The target is a bacterial homing endonuclease LAGLIDADG domain-containing protein.

Target sequence: MAIIRNAETIEAAKTLLRSYYERNGCIRFRQDQPEKGRLGGVELRFIVGNMNERREVSNALKVLSIPHGRVYRKQPTRRQWVVPLYTRVNIVRLLQLVQPENHENLLQRIQEIIKRKSKSESKLLDQN

Starting minibinder sequence: QLFFFESLEQYFEVLYKLEKASPEEKRRYIAEAAKLPREQAIMFLALIDDPPFAAEFRRALRRRQQ

Here is the predicted structure of the unmutated complex.
Amino acid sequence: MAIIRNAETIEAAKTLLRSYYERNGCIRFRQDQPEKGRLGGVELRFIVGNMNERREVSNALKVLSIPHGRVYRKQPTRRQWVVPLYTRVNIVRLLQLVQPENHENLLQRIQEIIKRKSKSESKLLDQN
Amino acid sequence: QLFFFESLEQYFEVLYKLEKASPEEKRRYIAEAAKLPREQAIMFLALIDDPPFAAEFRRALRRRQQ
Repeated sequence: MAIIRNAETIEAAKTLLRSYYERNGCIRFRQDQPEKGRLGGVELRFIVGNMNERREVSNALKVLSIPHGRVYRKQPTRRQWVVPLYTRVNIVRLLQLVQPENHENLLQRIQEIIKRKSKSESKLLDQN
Repeated sequence: QLFFFESLEQYFEVLYKLEKASPEEKRRYIAEAAKLPREQAIMFLALIDDPPFAAEFRRALRRRQQ
């Protein structure tokens, strides 16, 4: 299927992704595990129930030029799949473009993560 | 909030290009990014999601600060 990017198709993609996210999407903010070198983990999830929904979400993300991670089963016994975004960069772009309900609060939380990671990196460099 | 993410847009552009970059291209970007002022280099480092890439960039910054 060809991807067409004009103002109309871009707005349609935003509307579709907003609807899917507000239906059953979420952002997981993972607890820091500094002993394992894990700080500020974040994952945005679109939860879909069939191949058509999976295709619609993936195509809409392509229209917005937002890559997504490998689609995976949410649970082995359920017909639910996750279309994930794993990078803070792509999650920020999604939230800014799609602006789902509560997106300003989510962006604030991600800003706090970036600042916390920046402080941690600065400290590591000072240890020289 | 809007100003914070606007200030990051230059880093997002680089990170987008690096997503599919070869190891040689990533090393070249690391060399260029390591020349940034300290505050900017730390922000770029904080935005890297790939641990091996972040570690390589951190080493390059540490060498420059000697």

All structures and outcomes here are predictions, not measurements, and real binding may differ.

## Arg58Phe

Arg58, in the binder's fourth helix, forms a salt bridge with target Glu121 and rests against target Leu124 and Leu125. What happens if it becomes phenylalanine?

The mutation is predicted to weaken binding, so the starting design remains the baseline. The ring reaches both leucines but loses the salt bridge, and may be a poor neighbour for the charged glutamate.

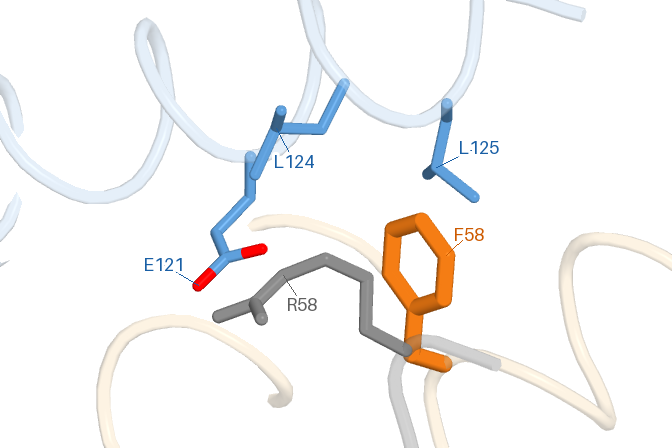
Arg58Phe, with the old side chain in gray, the new one in orange, and target Glu121, Leu124 and Leu125 in blue. Only one of the repeated predictions is pictured each time, with dashes for its possible hydrogen bonds; a bond that most other predictions lack is treated as absent in the text.

## Leu45Phe

Leu45, in the binder's third helix, also lies against target Glu121. How does phenylalanine fare here?

The modelled interface deteriorates sharply. The binder cannot be placed reliably, so its contacts are unknown, but a rigid ring may not fit where leucine does.

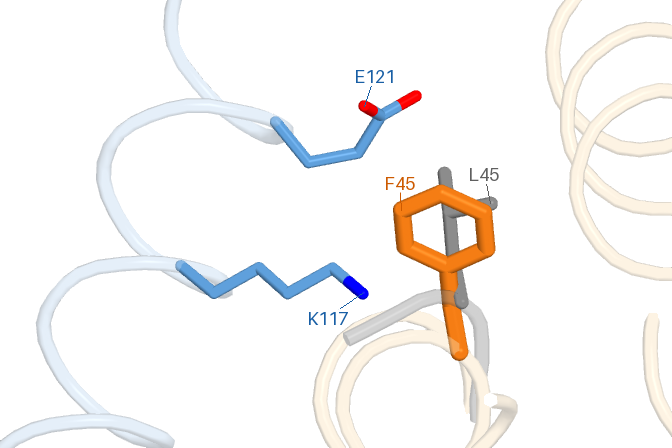
Leu45Phe with target Lys117 and Glu121.

## Phe5Leu

In the binder's opening loop, Phe5 touches target Val92, Leu107 and Gln111. What does a smaller leucine do?

The prediction hardly changes, and the baseline stays. Leu5 finds no lasting partner and binder Phe4 loses its contacts, while binder Leu8 meets target Gln111 and Ile114, perhaps compensating.

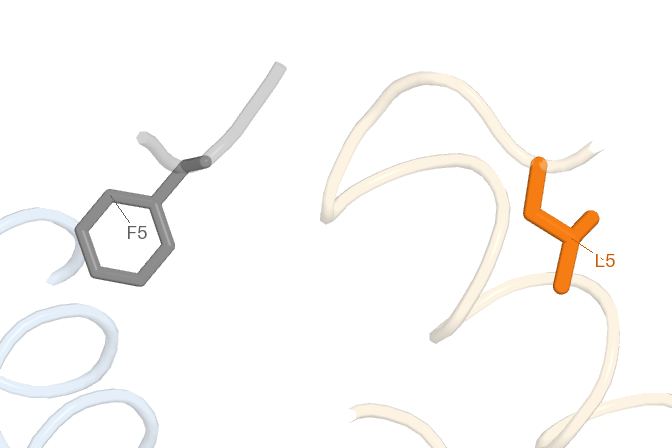
Phe5Leu, with the old binder laid onto the new pose.

## Arg58Thr

Suppose binder Arg58, with its contacts to target Glu121, Leu124 and Leu125, becomes a small, polar threonine. What follows?

Predicted binding is about the same, and the mutation is not kept. Thr58 only grazes target Leu125, but the binder shifts, bringing its Leu8 and Tyr11 to target Gln111 and its Phe12 to target Leu107. The salt bridge appears dispensable in this arrangement.

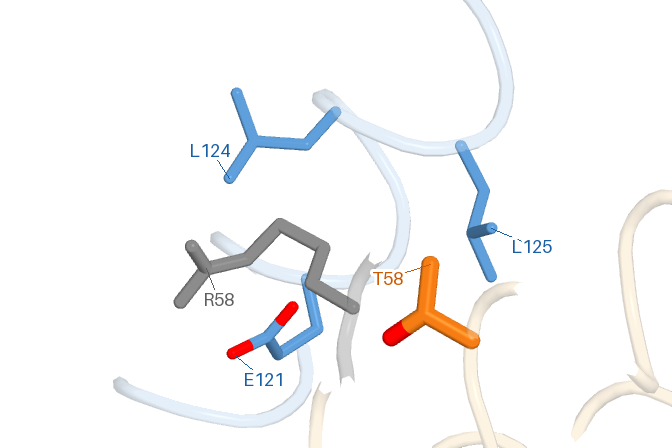
Arg58Thr with target Glu121, Leu124 and Leu125.

## Arg58Ile

Isoleucine is branched like threonine, but nonpolar. What if it replaces binder Arg58 beside target Glu121, Leu124 and Leu125?

This step is a predicted loss. Ile58 just brushes target Leu125, and the binder's first helix gains the contacts seen with threonine, so contacts do not readily explain the difference. With phenylalanine also losing, the position may prefer a polar side chain.

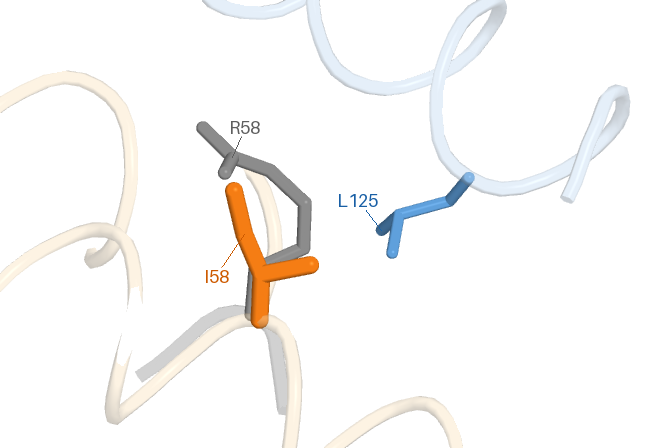
Arg58Ile with target Leu125, the old binder laid onto the new pose.

## Phe5Ser

Binder Phe5 offers a hydrophobic ring to target Val92, Leu107 and Gln111. Does swapping it for a small, polar serine matter?

The modelled interface is neither better nor worse, so Phe5 stays. Ser5 holds no steady contact, but the binder shifts and its Leu8, Tyr11 and Phe12 gain partners. Again, the first helix seems able to stand in for the loop.

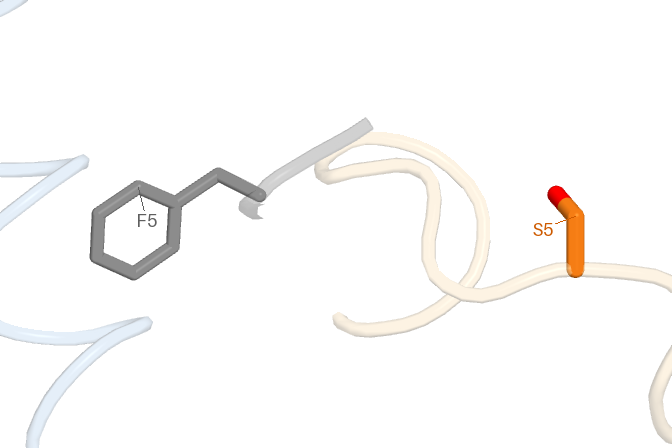
Phe5Ser, with the old binder overlaid on the new pose.

## Phe4Asn

Next door, binder Phe4 leans on target Gln111, Ile114 and Lys115. What would you expect from a polar asparagine?

The step is predicted to be neutral and is not carried forward. Binder Asn4 and Phe5 both disengage as the pose shifts, while binder Leu8, Phe12 and Leu15 meet target Gln111, Leu107 and Arg88, respectively. Neither loop ring appears essential.

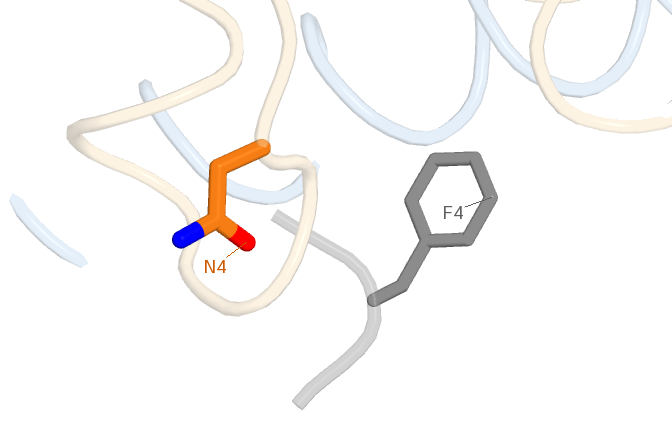
Phe4Asn, with the old binder overlaid on the new pose.

## Met43Ile

Met43, in the binder's third helix, lightly touches target Ile114 and Ser118. Does a branched isoleucine change things?

Predicted stability is essentially unchanged, and the baseline keeps methionine. Ile43 only skims target Ser118, suggesting that neither side chain contributes much directly.

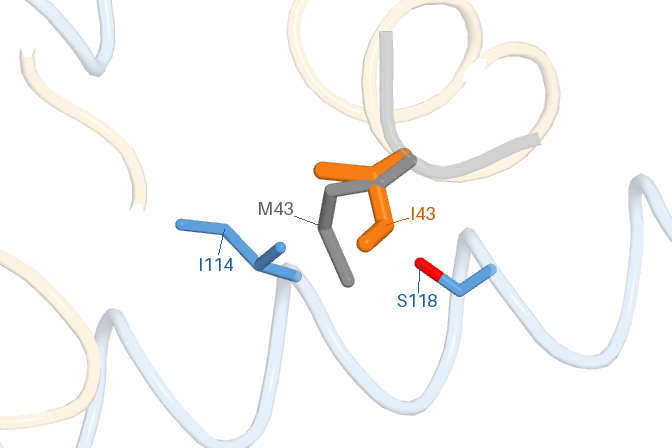
Met43Ile with target Ile114 and Ser118.

## Leu45Arg

Binder Leu45 sits against the negatively charged target Glu121. What does a positive arginine do there?

It is predicted to destabilize the complex greatly, and no trustworthy pose emerges. Together with Leu45Phe, this suggests that the site has little room for larger side chains, even with a complementary charge.

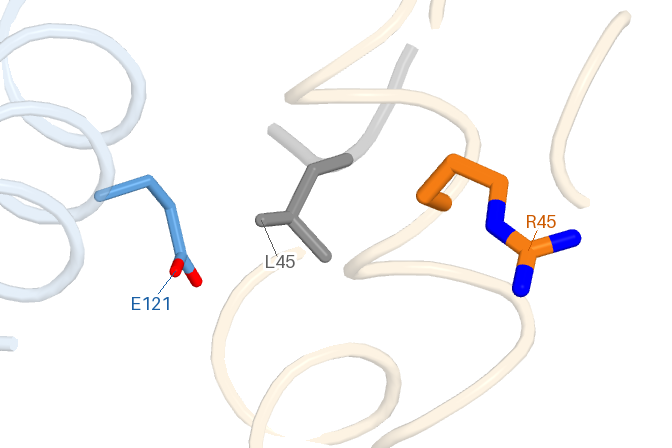
Leu45Arg with target Glu121, the variant laid onto the earlier design's pose.

## Ala46Ile

Ala46, in the binder's third helix, nestles against target Lys117 and Ser118, and its backbone hydrogen-bonds to target Arg88. How does isoleucine compare?

The modelled interface deteriorates. Ile46 keeps those contacts and adds target Ile114 and Glu121, while binder Phe4 loses its partners. The extra bulk may crowd the helices, so touching more residues need not mean fitting better.

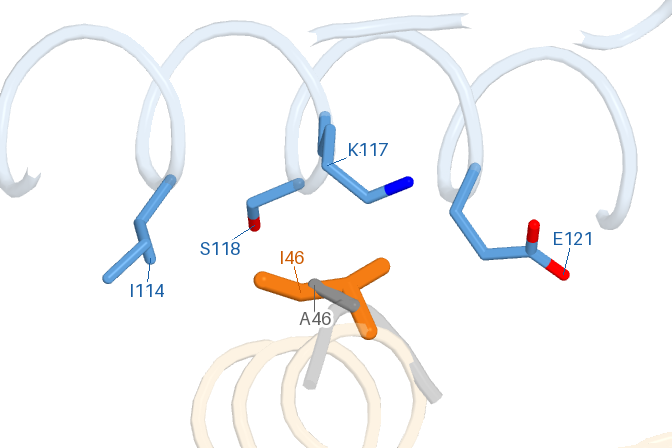
Ala46Ile with target Ile114, Lys117, Ser118 and Glu121.

## Phe12Asp

Phe12, in the binder's first helix, covers target Val89 and Val92. With target Arg93 nearby, what comes of an aspartate?

Binding is predicted to weaken. Asp12 leaves the valines and touches Arg93 without forming a salt bridge, and binder Tyr16 loses target Val89. This patch probably needs a hydrophobic partner.

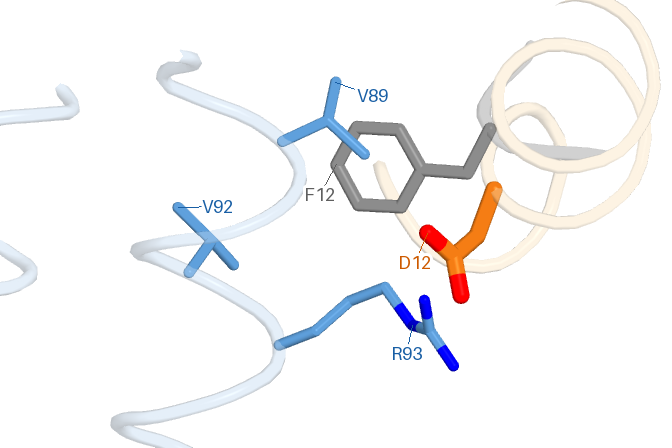
Phe12Asp with target Val89, Val92 and Arg93.

## Ala46Asp

Binder Ala46 contacts target Ser118 and the positively charged target Arg88 and Lys117. How does a negative aspartate fare among them?

The result is a large predicted loss, with no dependable pose to inspect. Fitting a bigger side chain into a snug site, and stripping water from its charge, may cost more than any attraction repays.

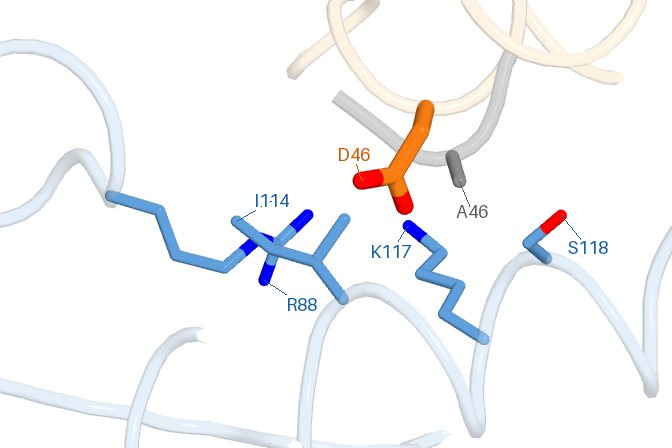
Ala46Asp laid onto the earlier design's pose, with target Arg88, Ile114, Lys117 and Ser118.

## Ala46Leu

And if an uncharged leucine replaces binder Ala46 beside target Arg88, Lys117 and Ser118?

This too is predicted to destabilize the complex severely, leaving the binder's placement uncertain. Isoleucine, aspartate and leucine are all larger than alanine, so size is the likeliest shared problem.

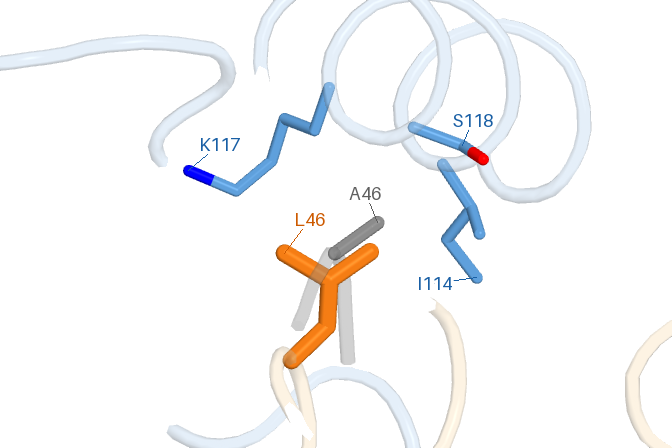
Ala46Leu with target Ile114, Lys117 and Ser118.

## Pro52Glu

Pro52, early in the binder's fourth helix, has no steady contact with the target. What does glutamate do in its place?

The mutation is predicted to stabilize the complex and joins the baseline. Glu52 has no steady target partner either, but the pose shifts: binder Leu8 meets target Gln108 and Gln111, binder Tyr11 meets Gln111, and binder Phe4 lets go. Similar shifts accompany neutral steps, so contacts alone do not explain the gain. An effect on the binder's own helix is possible.

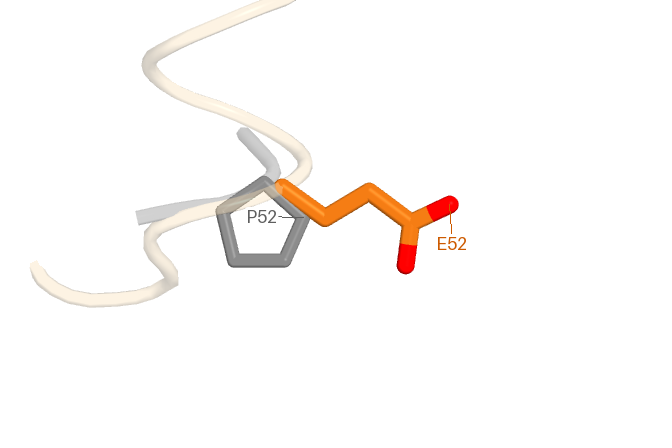
Pro52Glu, with the old binder laid onto the new pose.

## Glu9Pro

In this new baseline, Glu9 in the binder's first helix also lacks a steady target contact. What if it becomes proline?

The step brings a predicted loss. Pro9 has no lasting target partner, binder Leu15 loses target Arg88, and binder Gln65 loses its hydrogen bond to the backbone of target Leu125. Proline lacks a backbone amide hydrogen and may distort the helix.

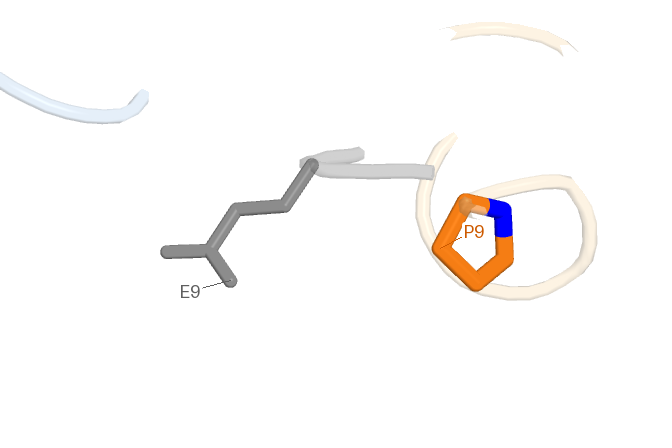
Glu9Pro, with the old binder laid onto the new pose.

## Asp49Leu

Asp49, in the loop after the binder's third helix, forms a salt bridge with target Arg88. How does leucine, similar in shape but uncharged, compare?

It is predicted to weaken binding greatly. Leu49 touches target Thr87, but the salt bridge disappears, as does the hydrogen bond from the backbone of binder Leu47 to Arg88. Aspartate probably holds that arginine in place for its other partners.

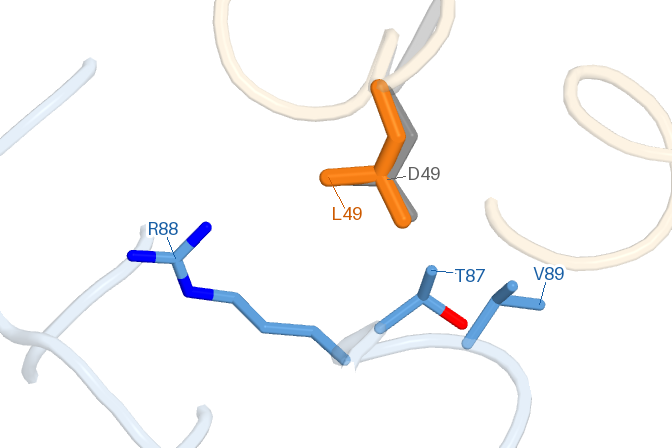
Asp49Leu with target Thr87, Arg88 and Val89.

## Phe12Ile

Binder Phe12 now rests on target Val92 and Leu107. What happens when its ring gives way to isoleucine?

The modelled interface improves, and the mutation is kept. Ile12 touches target Val92 and Gln96. Binder Tyr16 gains target Val89 and a hydrogen bond to Gln96, and binder Glu19 forms a salt bridge with target Arg93, although binder Leu8 and Leu15 lose some packing. Unlike aspartate, isoleucine keeps the patch hydrophobic, and being smaller than phenylalanine it may let the helix settle differently.

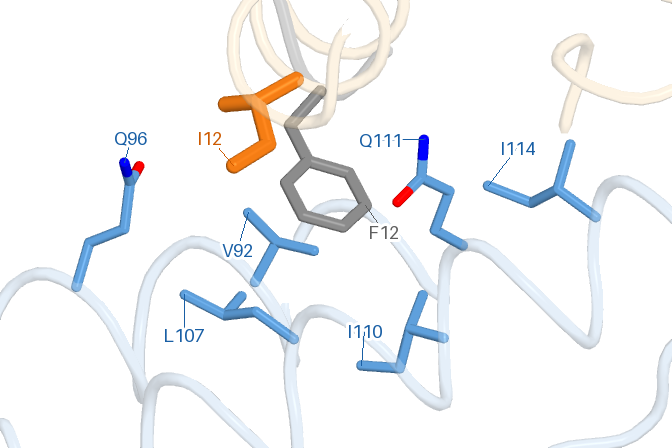
Phe12Ile with target Val92, Gln96, Leu107, Ile110, Gln111 and Ile114.

## What the target asks of a binder

The best design carries Pro52Glu and Phe12Ile, a large predicted gain over the start, with a confidently modelled interface.

Final sequence: QLFFFESLEQYIEVLYKLEKASPEEKRRYIAEAAKLPREQAIMFLALIDDPEFAAEFRRALRRRQQ

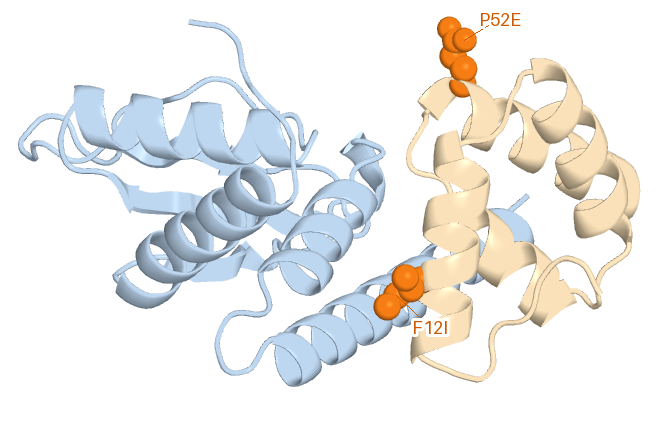
The final complex, with the target in pale blue, the binder in pale orange, and the Phe12Ile and Pro52Glu side chains as orange spheres.

The predictions favor a close fit between the binder's third helix and the target helix bearing Ile114 to Leu125. Binder Ile42, Leu45 and Leu47 supply aliphatic packing around a small Ala46. Target Arg88 is best met by an acidic Asp49 and the backbone of binder residues 46 and 47. Binder Arg38 and Arg58 pair with target Asp126 and Glu121, although threonine is tolerated at 58.

On the binder's first helix, they favor a compact hydrophobic residue at 12 against target Val92, with Leu8 and Tyr11 on target Gln111, Tyr16 bonded to target Gln96, and Glu19 paired with target Arg93. Glutamate is preferred to proline at binder position 52, while either ring at 4 or 5 appears replaceable.

The binder changes to avoid, by these predictions, are larger side chains at 45 or 46, a hydrophobic replacement at 49 or 58, aspartate at 12, and proline at 9.